The target is a PD(D/E)XK endonuclease domain-containing protein from Acidimicrobiales, possibly just one domain of it. The binding site spans a helix, nearby strands and their loops, offering hydrophobic side chains alongside exposed backbone. A 92-residue minibinder meets it mainly through its second and third helices.

Target sequence: MRHHTKDKGDLATAQVQVDLIERGALVLLPLTEHAPFDLVAYMNAAFFRIQVKYRATSRGVLPVHFRSVWSDRHGVHAKPMERAEVDILAIYSPETRHCYYLNPVDFAASVSLRLDPPKNGQLANVLFADDFTTFPPRPLSRTPGDD

Starting binder: QSKKEKEIEKQIKELKKQLKELAKELEKIKNGDDKERAKAKAIFIQLQQKYNAIILSVIMADNGIALLEKFLPSFKKAQKILAIIALRLYSQ

In silico complex, binder last:
């Protein structure tokens, strides 16, 4: 187990695959590792290109980032996710053992999903992971003045 | 065409047989036998690629969505076996 990151990614993809199968989807996997997504779900006569991420929680928060990261002989690189090439971001949490589904178009560079209510009782502008367990994910409404 | 459909049926049937055989071999592998698990993982990757290739050939055919819908129950059965094997290989 020299590079645990690959094993975690494979586990997350397998867990998302099982979750999607249980929801009645047909799951397809791309033939190459160069695709901008890890799998495709076919459900209700529609195709969804899905990128899968393994994310550990930190202090009751599930951190979500919308970027691609790779390494080559020139170092470590990152770029924003190609939102025209990915329909859904799927997050597997090893702590909850649940899959969470987000529409990347609803978010900027990142979002934090809380697993528990904040102790100070402040609920305004808080996003909860439990609201992202549906597939396909519901569009997140934006109201005037949220920007 | 019925000829294309019969070929797809044959490919799915062969894949399911190979997947069931791999699942049985995986049950026989003792905990800690990393060499045998690595062999099973390599076979699984090949079968997963075969599954993908069959589905891609269906989607790329004329009326590919209709053809996919016709074979959907068979593909769903195959992918359930794939998922069980994947969880056993990647959870340990």
């Amino acid at each position: 187990m020299r590079h645990h990151t690959k094993d975690k990614g494979d586990l997350a993809t397998a867990q998302v695959q099982v979750d999607l199968i249980e929801r009645g989807a047909l799951v397809l996997l791309p033939l190459t590792e160069h695709a901008p997504f890890d799998l495709v779900a076919y459900m209700n006569a529609a195709f969804f290109r899905i990128q899968v991420k393994y994310r550990a929680t930190s202090r009751g928060v599930l951190p979500v980032h919308f970027r691609s990261v790779w390494s080559d002989r020139h170092g470590v690189h990152a770029k924003p996710m190609e939102r025209a090439e990915v329909d859904i971001l799927a997050i597997y949490s090893p702590e909850t053992r649940h899959c969470y589904y987000l529409n990347p178009v609803d978010f900027a560079a990142s979002v934090s999903l809380r697993l528990d209510p904040p102790k100070n009782g402040q609920l305004a502008n808080v996003l909860f992971a439990d609201d992202f367990t549906t597939f396909p994910p519901r569009p997140l409404s934006r109201t005037p003045g949220d920007d | 065409q019925s000829k294309k459909e019969k070929e797809i049926e044959k490919q799915i049937k062969e894949l399911k047989k190979q997947l069931k055989e791999l699942a049985k071999e995986l049950e026989k592998i003792k905990n800690g036998d990393d060499k045998e698990r690595a062999k099973a993982k390599a076979i699984f990757i090949q079968l997963q690629q075969k599954y993908n290739a069959i589905i891609l050939s269906v989607i790329m055919a004329d009326n590919g969505i209709a053809l996919l819908e016709k074979f959907l129950p068979s593909f769903k059965k195959a992918q359930k076996i794939l998922a069980i094997i994947a969880l056993r290989l990647y959870s340990q």

All structures and outcomes here are model-based predictions, untested by experiment. Each variant changes binder residues in the best design so far, and its changes are carried forward only if predicted binding improves.

## Positions 11 and 56

Gln11Lys + Leu56Tyr changes a first-helix glutamine with no steady target contact and a second-helix leucine that grazes the target's Leu31. The predicted effect is an increase in binding, so both are kept.

Tyr56 packs against the target's Leu29 and Leu31 and hydrogen-bonds to the Leu29 backbone, while Lys11 stays uninvolved. Tyrosine's ring and hydroxyl plausibly suit this loop, although neither change is tested alone.

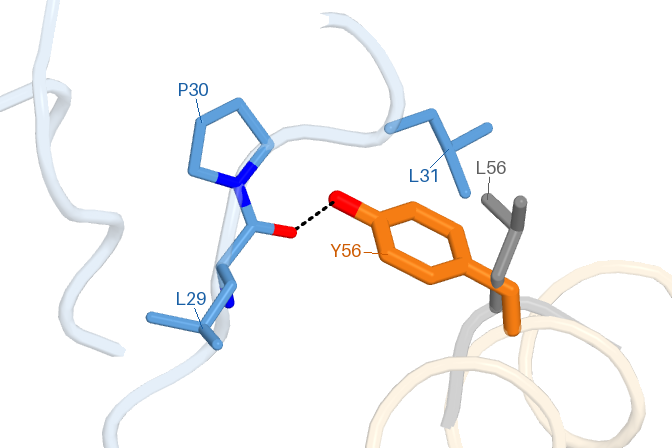
Leu56Tyr is shown with the old side chain gray, the new one orange, and the target's Leu29, Pro30 and Leu31 blue. These views use one predicted model apiece and draw its polar contacts as dashes; the text follows the consensus of the predictions, so the two can differ.

## Position 72

Leu72Ile alters a third-helix residue resting on the target's Leu26. The variant likely ranks below the best design so far.

Ile72 packs against the target's Tyr42 instead. Isoleucine branches closer to the backbone than leucine, and that shape may fit less comfortably here.

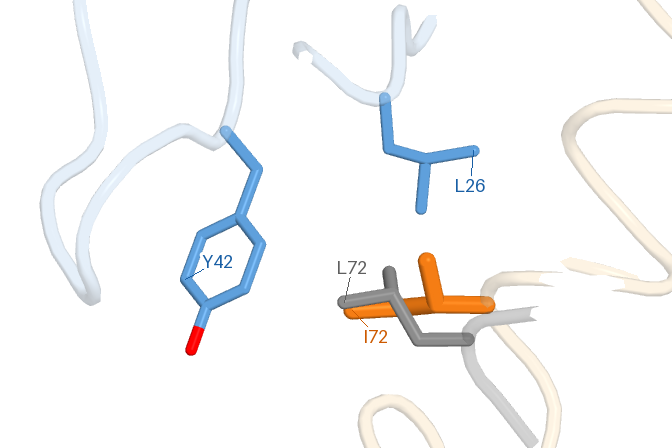
Leu72Ile is shown with the target's Leu26 and Tyr42.

## Positions 72 and 79

Leu72Lys + Gln79His changes the same leucine and a third-helix glutamine. Gln79 lies against the target's Ile21, Leu26 and Val27 and hydrogen-bonds to the backbone of Ala25 and Val27. This variant is predicted to underperform the best design so far.

Lys72 still reaches Leu26. His79 hydrogen-bonds to the target's Gln17 but loses the backbone bonds, a likely cost, though the lysine may contribute.

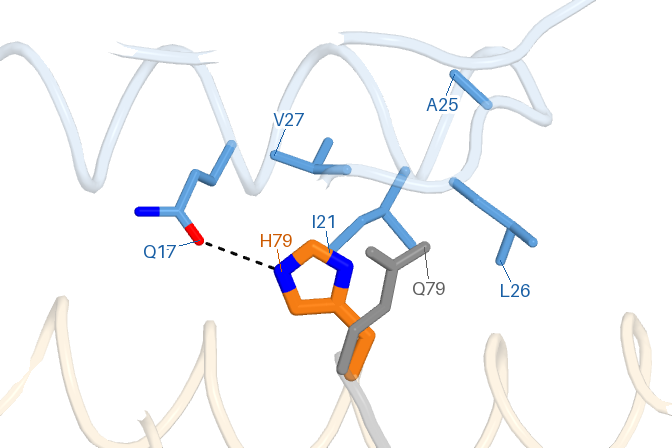
Gln79His is shown with the target's Gln17, Ile21, Ala25, Leu26 and Val27.

## Position 75

Phe75Ala removes a third-helix ring that leans on the target's Leu26. Predicted affinity falls below that of the best design so far.

Ala75 hardly reaches Leu26, suggesting that the ring provides useful hydrophobic cover.

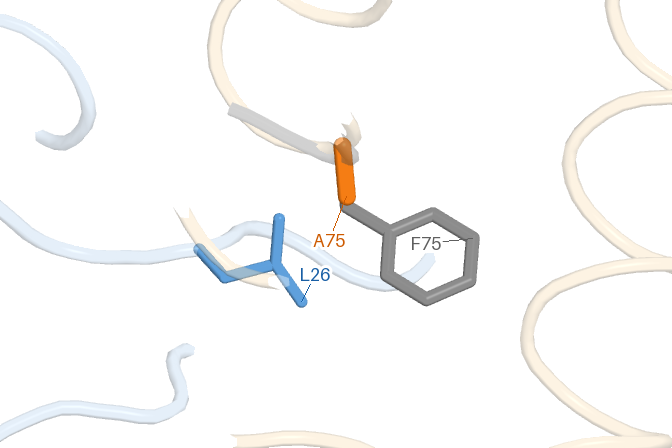
Phe75Ala is shown with the target's Leu26.

## Positions 68 and 79

Leu68Phe + Gln79Asn enlarges a third-helix leucine touching the target's Leu26 and Tyr42, and shortens the backbone-bonding glutamine. The variant is predicted to be a far weaker binder.

No reliable bound structure emerges. Asparagine may fall short of the target's backbone, or phenylalanine may crowd its neighbors.

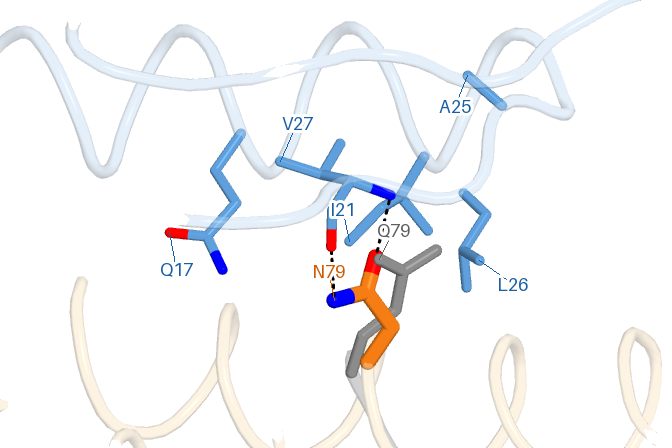
Gln79Asn is shown with the target's Gln17, Ile21, Ala25, Leu26 and Val27.

## Position 87

Leu87Trp replaces a late third-helix residue that sits against Ala14, Gln15 and Val18 of the target's helix. The computed effect is a decrease in binding.

Trp87 finds no lasting contact, and the binder's Tyr90 loses touch with the target's Asp10. The broad, rigid ring probably cannot settle against this helix.

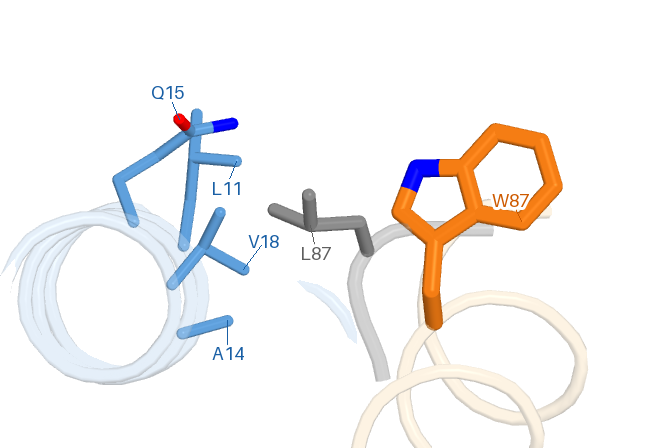
Leu87Trp is shown with the target's Leu11, Ala14, Gln15 and Val18.

## Positions 69 and 76

Glu69Arg + Lys76Arg changes two third-helix residues. Glu69 packs against and hydrogen-bonds to the target's Tyr42, while Lys76 bonds to the target's Gly24 backbone. The variant likely ranks far below the best design so far.

Its placement on the target is uncertain. Arginine cannot accept a hydrogen bond from tyrosine as glutamate can, which may matter, but the two changes cannot be separated.

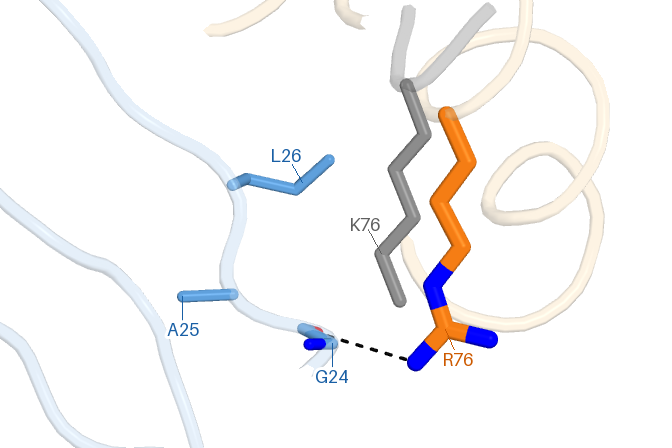
Lys76Arg is shown with the target's Gly24, Ala25 and Leu26.

## Position 52

Asn52Trp replaces a second-helix asparagine that touches the target's Leu29 and hydrogen-bonds to its backbone. This variant is predicted to underperform the best design so far by a wide margin.

No dependable binding arrangement appears. A position so close to the target's backbone probably has no room for tryptophan.

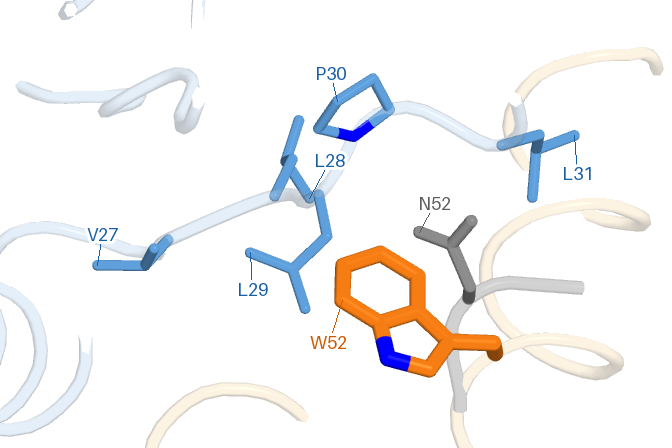
Asn52Trp is shown with the target's Val27 through Leu31.

## Positions 49, 59 and 72

Gln49Met + Ile59Leu + Leu72Ala changes three residues. In the second helix, Gln49 has no steady target contact and Ile59 only brushes the target's Leu28. Leu72 still rests on the target's Leu26. Predicted affinity rises above that of the best design so far, and all three are kept.

Leu59 packs against the target's Phe47, Met49 makes no lasting contact, and Ala72 scarcely meets Leu26. The binder's Lys76 now packs on Leu26, and its Ala83 on the target's Val18. The helices may seat better, but no single change can take the credit.

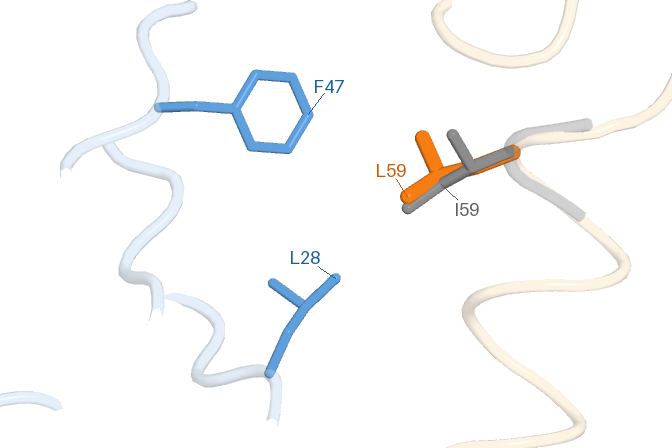
Ile59Leu is shown with the target's Leu28 and Phe47.

## Positions 69 and 83

Glu69Val + Ala83Leu removes the glutamate bonded to the target's Tyr42 and enlarges the third-helix alanine against the target's Val18. The variant is expected to bind far more weakly.

The prediction yields no trustworthy complex. Valine's side chain cannot hydrogen-bond, and leucine may push the facing helices apart, so either could be responsible.

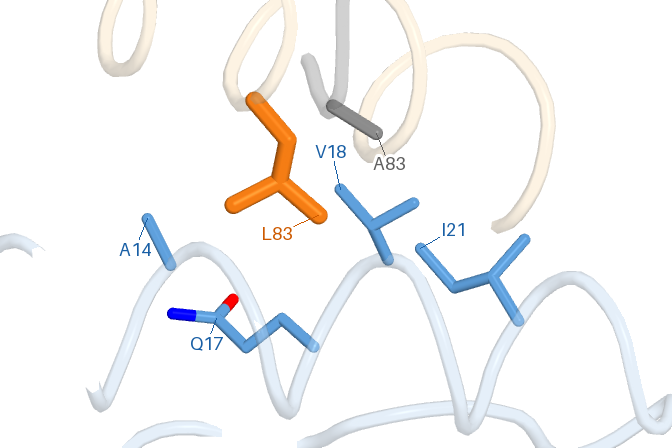
Ala83Leu is shown with the target's Ala14, Gln17, Val18 and Ile21.

## Positions 72, 76 and 83

Ala72Leu + Lys76Leu + Ala83Met adds hydrophobic side chains along the third helix. On the target, Ala72 grazes Leu26, Lys76 touches Leu26 and bonds to the Gly24 backbone, and Ala83 meets Val18. The predicted effect is a large decrease in binding.

Both leucines pack against Leu26, and Met83 against the target's Val18 and Ile21. However, the Gly24 bond disappears, the binder's Tyr51 loses its bond to the target's Val27 backbone, and its Tyr90 leaves the target's Asp10 and Leu11. Added bulk may improve local packing while unseating other parts of the interface.

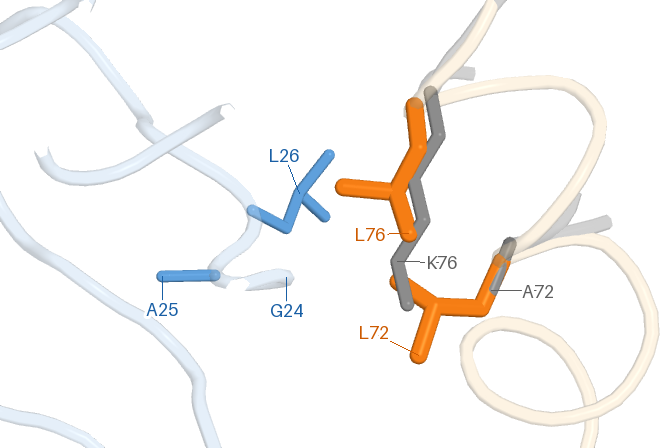
Lys76Leu and Ala72Leu are shown with the target's Gly24, Ala25 and Leu26.

## Positions 55, 59 and 75

Ile55Thr + Leu59Glu + Phe75Leu changes second-helix residues resting on the target's Leu28 and Phe47, respectively, and a ring now only skimming the target's Leu26. The variant likely ranks far below the best design so far.

It has no well-defined position on the target. Putting a hydroxyl and a charge against hydrophobic side chains is a plausible cause, though the lost ring may also matter.

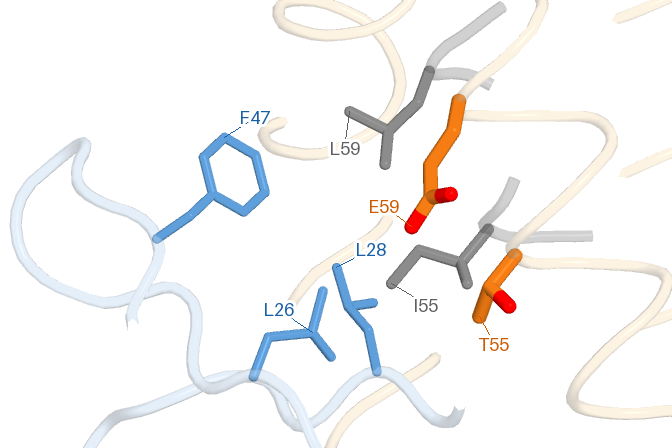
Ile55Thr and Leu59Glu are shown with the target's Leu26, Leu28 and Phe47.

## Positions 48 and 76

Gln48Asn + Lys76Gln shortens a second-helix glutamine lying against the target's Leu29 and neutralizes the lysine at the target's Gly24 and Leu26. This variant is predicted to underperform the best design so far.

Asn48 hardly reaches Leu29. Gln76 bonds to the target's backbone at Gly24 and Ala25, but the binder's Gln79 loses its own Ala25 bond and its Leu59 leaves the target's Phe47. The new bond may simply displace an existing one while packing suffers.

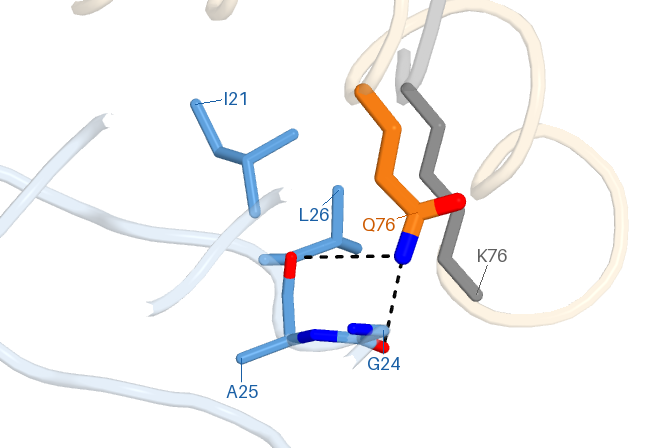
Lys76Gln is shown with the target's Ile21, Gly24, Ala25 and Leu26.

## Positions 48 and 79

Gln48Ala + Gln79Met replaces the glutamine touching the target's Leu29 and the one bonded to the target's Ala25 and Val27 backbone. Predicted affinity stands far below that of the best design so far.

Ala48 makes no steady contact. Met79 packs against the target's Ile21, Val27 and Leu29 but forms no backbone bonds. Covering polar backbone without offering it a partner probably costs binding, as may the lost contact at position 48.

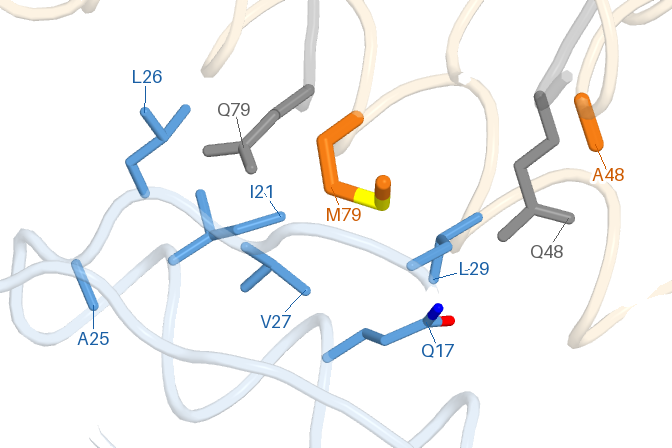
Gln79Met and Gln48Ala are shown with the target's Gln17, Ile21, Ala25, Leu26, Val27 and Leu29.

## Position 52

Asn52Ser changes the asparagine that touches the target's Leu29 and bonds to its backbone. The variant is predicted to be the stronger binder, and the change is kept.

Ser52 preserves that bond and packs against the target's Leu28. The binder's Met49 now reaches Leu29, although its Tyr51 loses the bond to the target's Val27. Together with the tryptophan result, this suggests a tight space that favors a small polar residue.

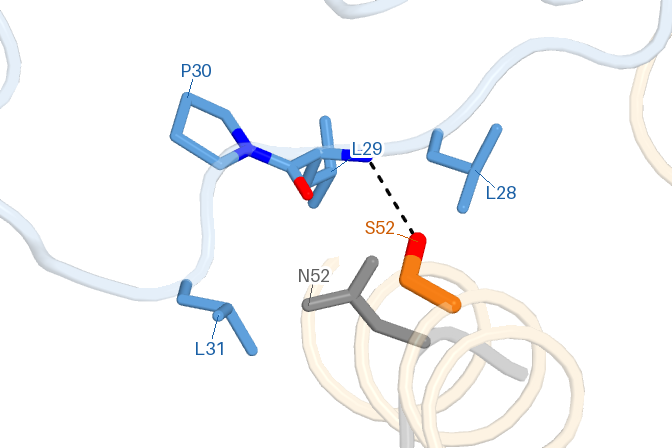
Asn52Ser is shown with the target's Leu28 through Leu31.

## Positions 21 and 87

Glu21Ala + Leu87Lys changes a first-helix glutamate with no steady target contact and the leucine now resting on the target's Val18. The computed effect is an increase in binding, so both are kept.

Lys87 still packs against Val18 and adds a salt bridge to the target's Glu22, while the binder's Lys76 loses its bond to the target's Gly24. Unlike tryptophan, lysine offers a flexible stem and a charged tip, which plausibly explains the gain. Ala21 stays clear of the target, but an indirect contribution remains possible.

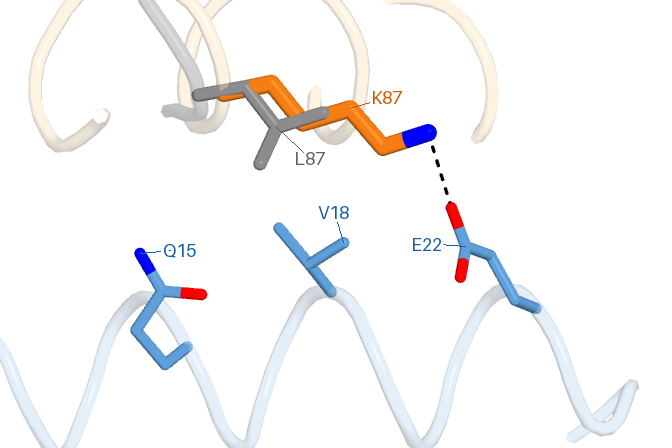
Leu87Lys is shown with the target's Gln15, Val18 and Glu22.

## Positions 68, 79 and 83

Leu68Tyr + Gln79Met + Ala83Leu changes three third-helix residues. On the target, Leu68 touches Leu26 and Tyr42, Gln79 bonds to the Ala25 and Val27 backbone, and Ala83 now meets Ile21. The variant likely ranks far below the best design so far.

No convincing bound structure results. Crowding and lost backbone bonds are both plausible causes.

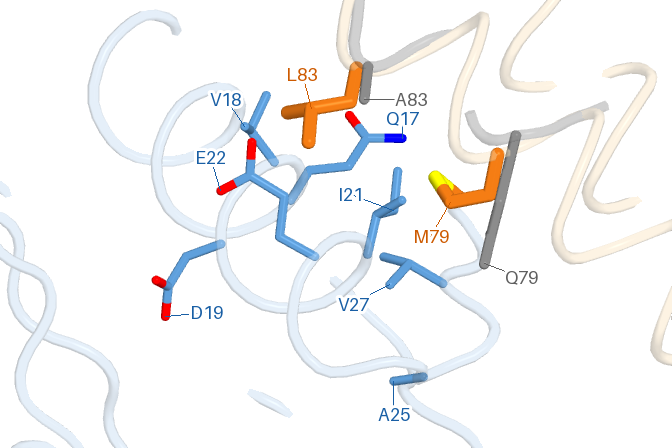
Gln79Met and Ala83Leu are laid onto the earlier design's pose, with target residues including Val18, Ile21, Ala25 and Val27.

## The resulting design

The best design overall carries Gln11Lys + Glu21Ala + Gln49Met + Asn52Ser + Leu56Tyr + Ile59Leu + Leu72Ala + Leu87Lys. It is predicted to bind far better than the start, with a confidently modelled interface.

Final binder: QSKKEKEIEKKIKELKKQLKALAKELEKIKNGDDKERAKAKAIFIQLQMKYSAIIYSVLMADNGIALLEKFAPSFKKAQKILAIIAKRLYSQ

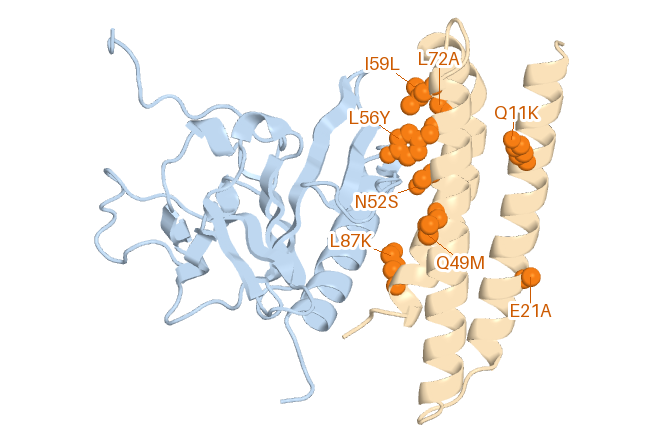
The final complex shows the target in pale blue, the binder in pale orange, and side chains that differ from the start as orange spheres.

The predictions favor hydrophobic cover on the target's strands: binder Ile55 on Leu28, Leu59 and Ile65 on Phe47, and Leu68, Phe75 and the stem of Lys76 on Leu26. They also favor partners for the target's exposed backbone, with Gln79 at Ala25 and Val27, and a small Ser52 and an aromatic Tyr56 at Leu29. Around these, the binder's Gln48 reaches the target's Gln17 and Leu29, and its Glu69 bonds to Tyr42. Along the target's helix, the favored binder has a small Ala83, a Lys87 spanning Val18 and Glu22, and Tyr90 near Asp10.

The predictions argue against tryptophan at binder positions 52 and 87, isoleucine at 72 and alanine at 75. Less certainly, because these changes come in combinations, they disfavor replacing Gln48, Glu69 or Gln79, adding bulk at 68 or 83, and making 55 and 59 polar. Overall, they favor a close fit that keeps the target's backbone hydrogen-bonded over added hydrophobic bulk.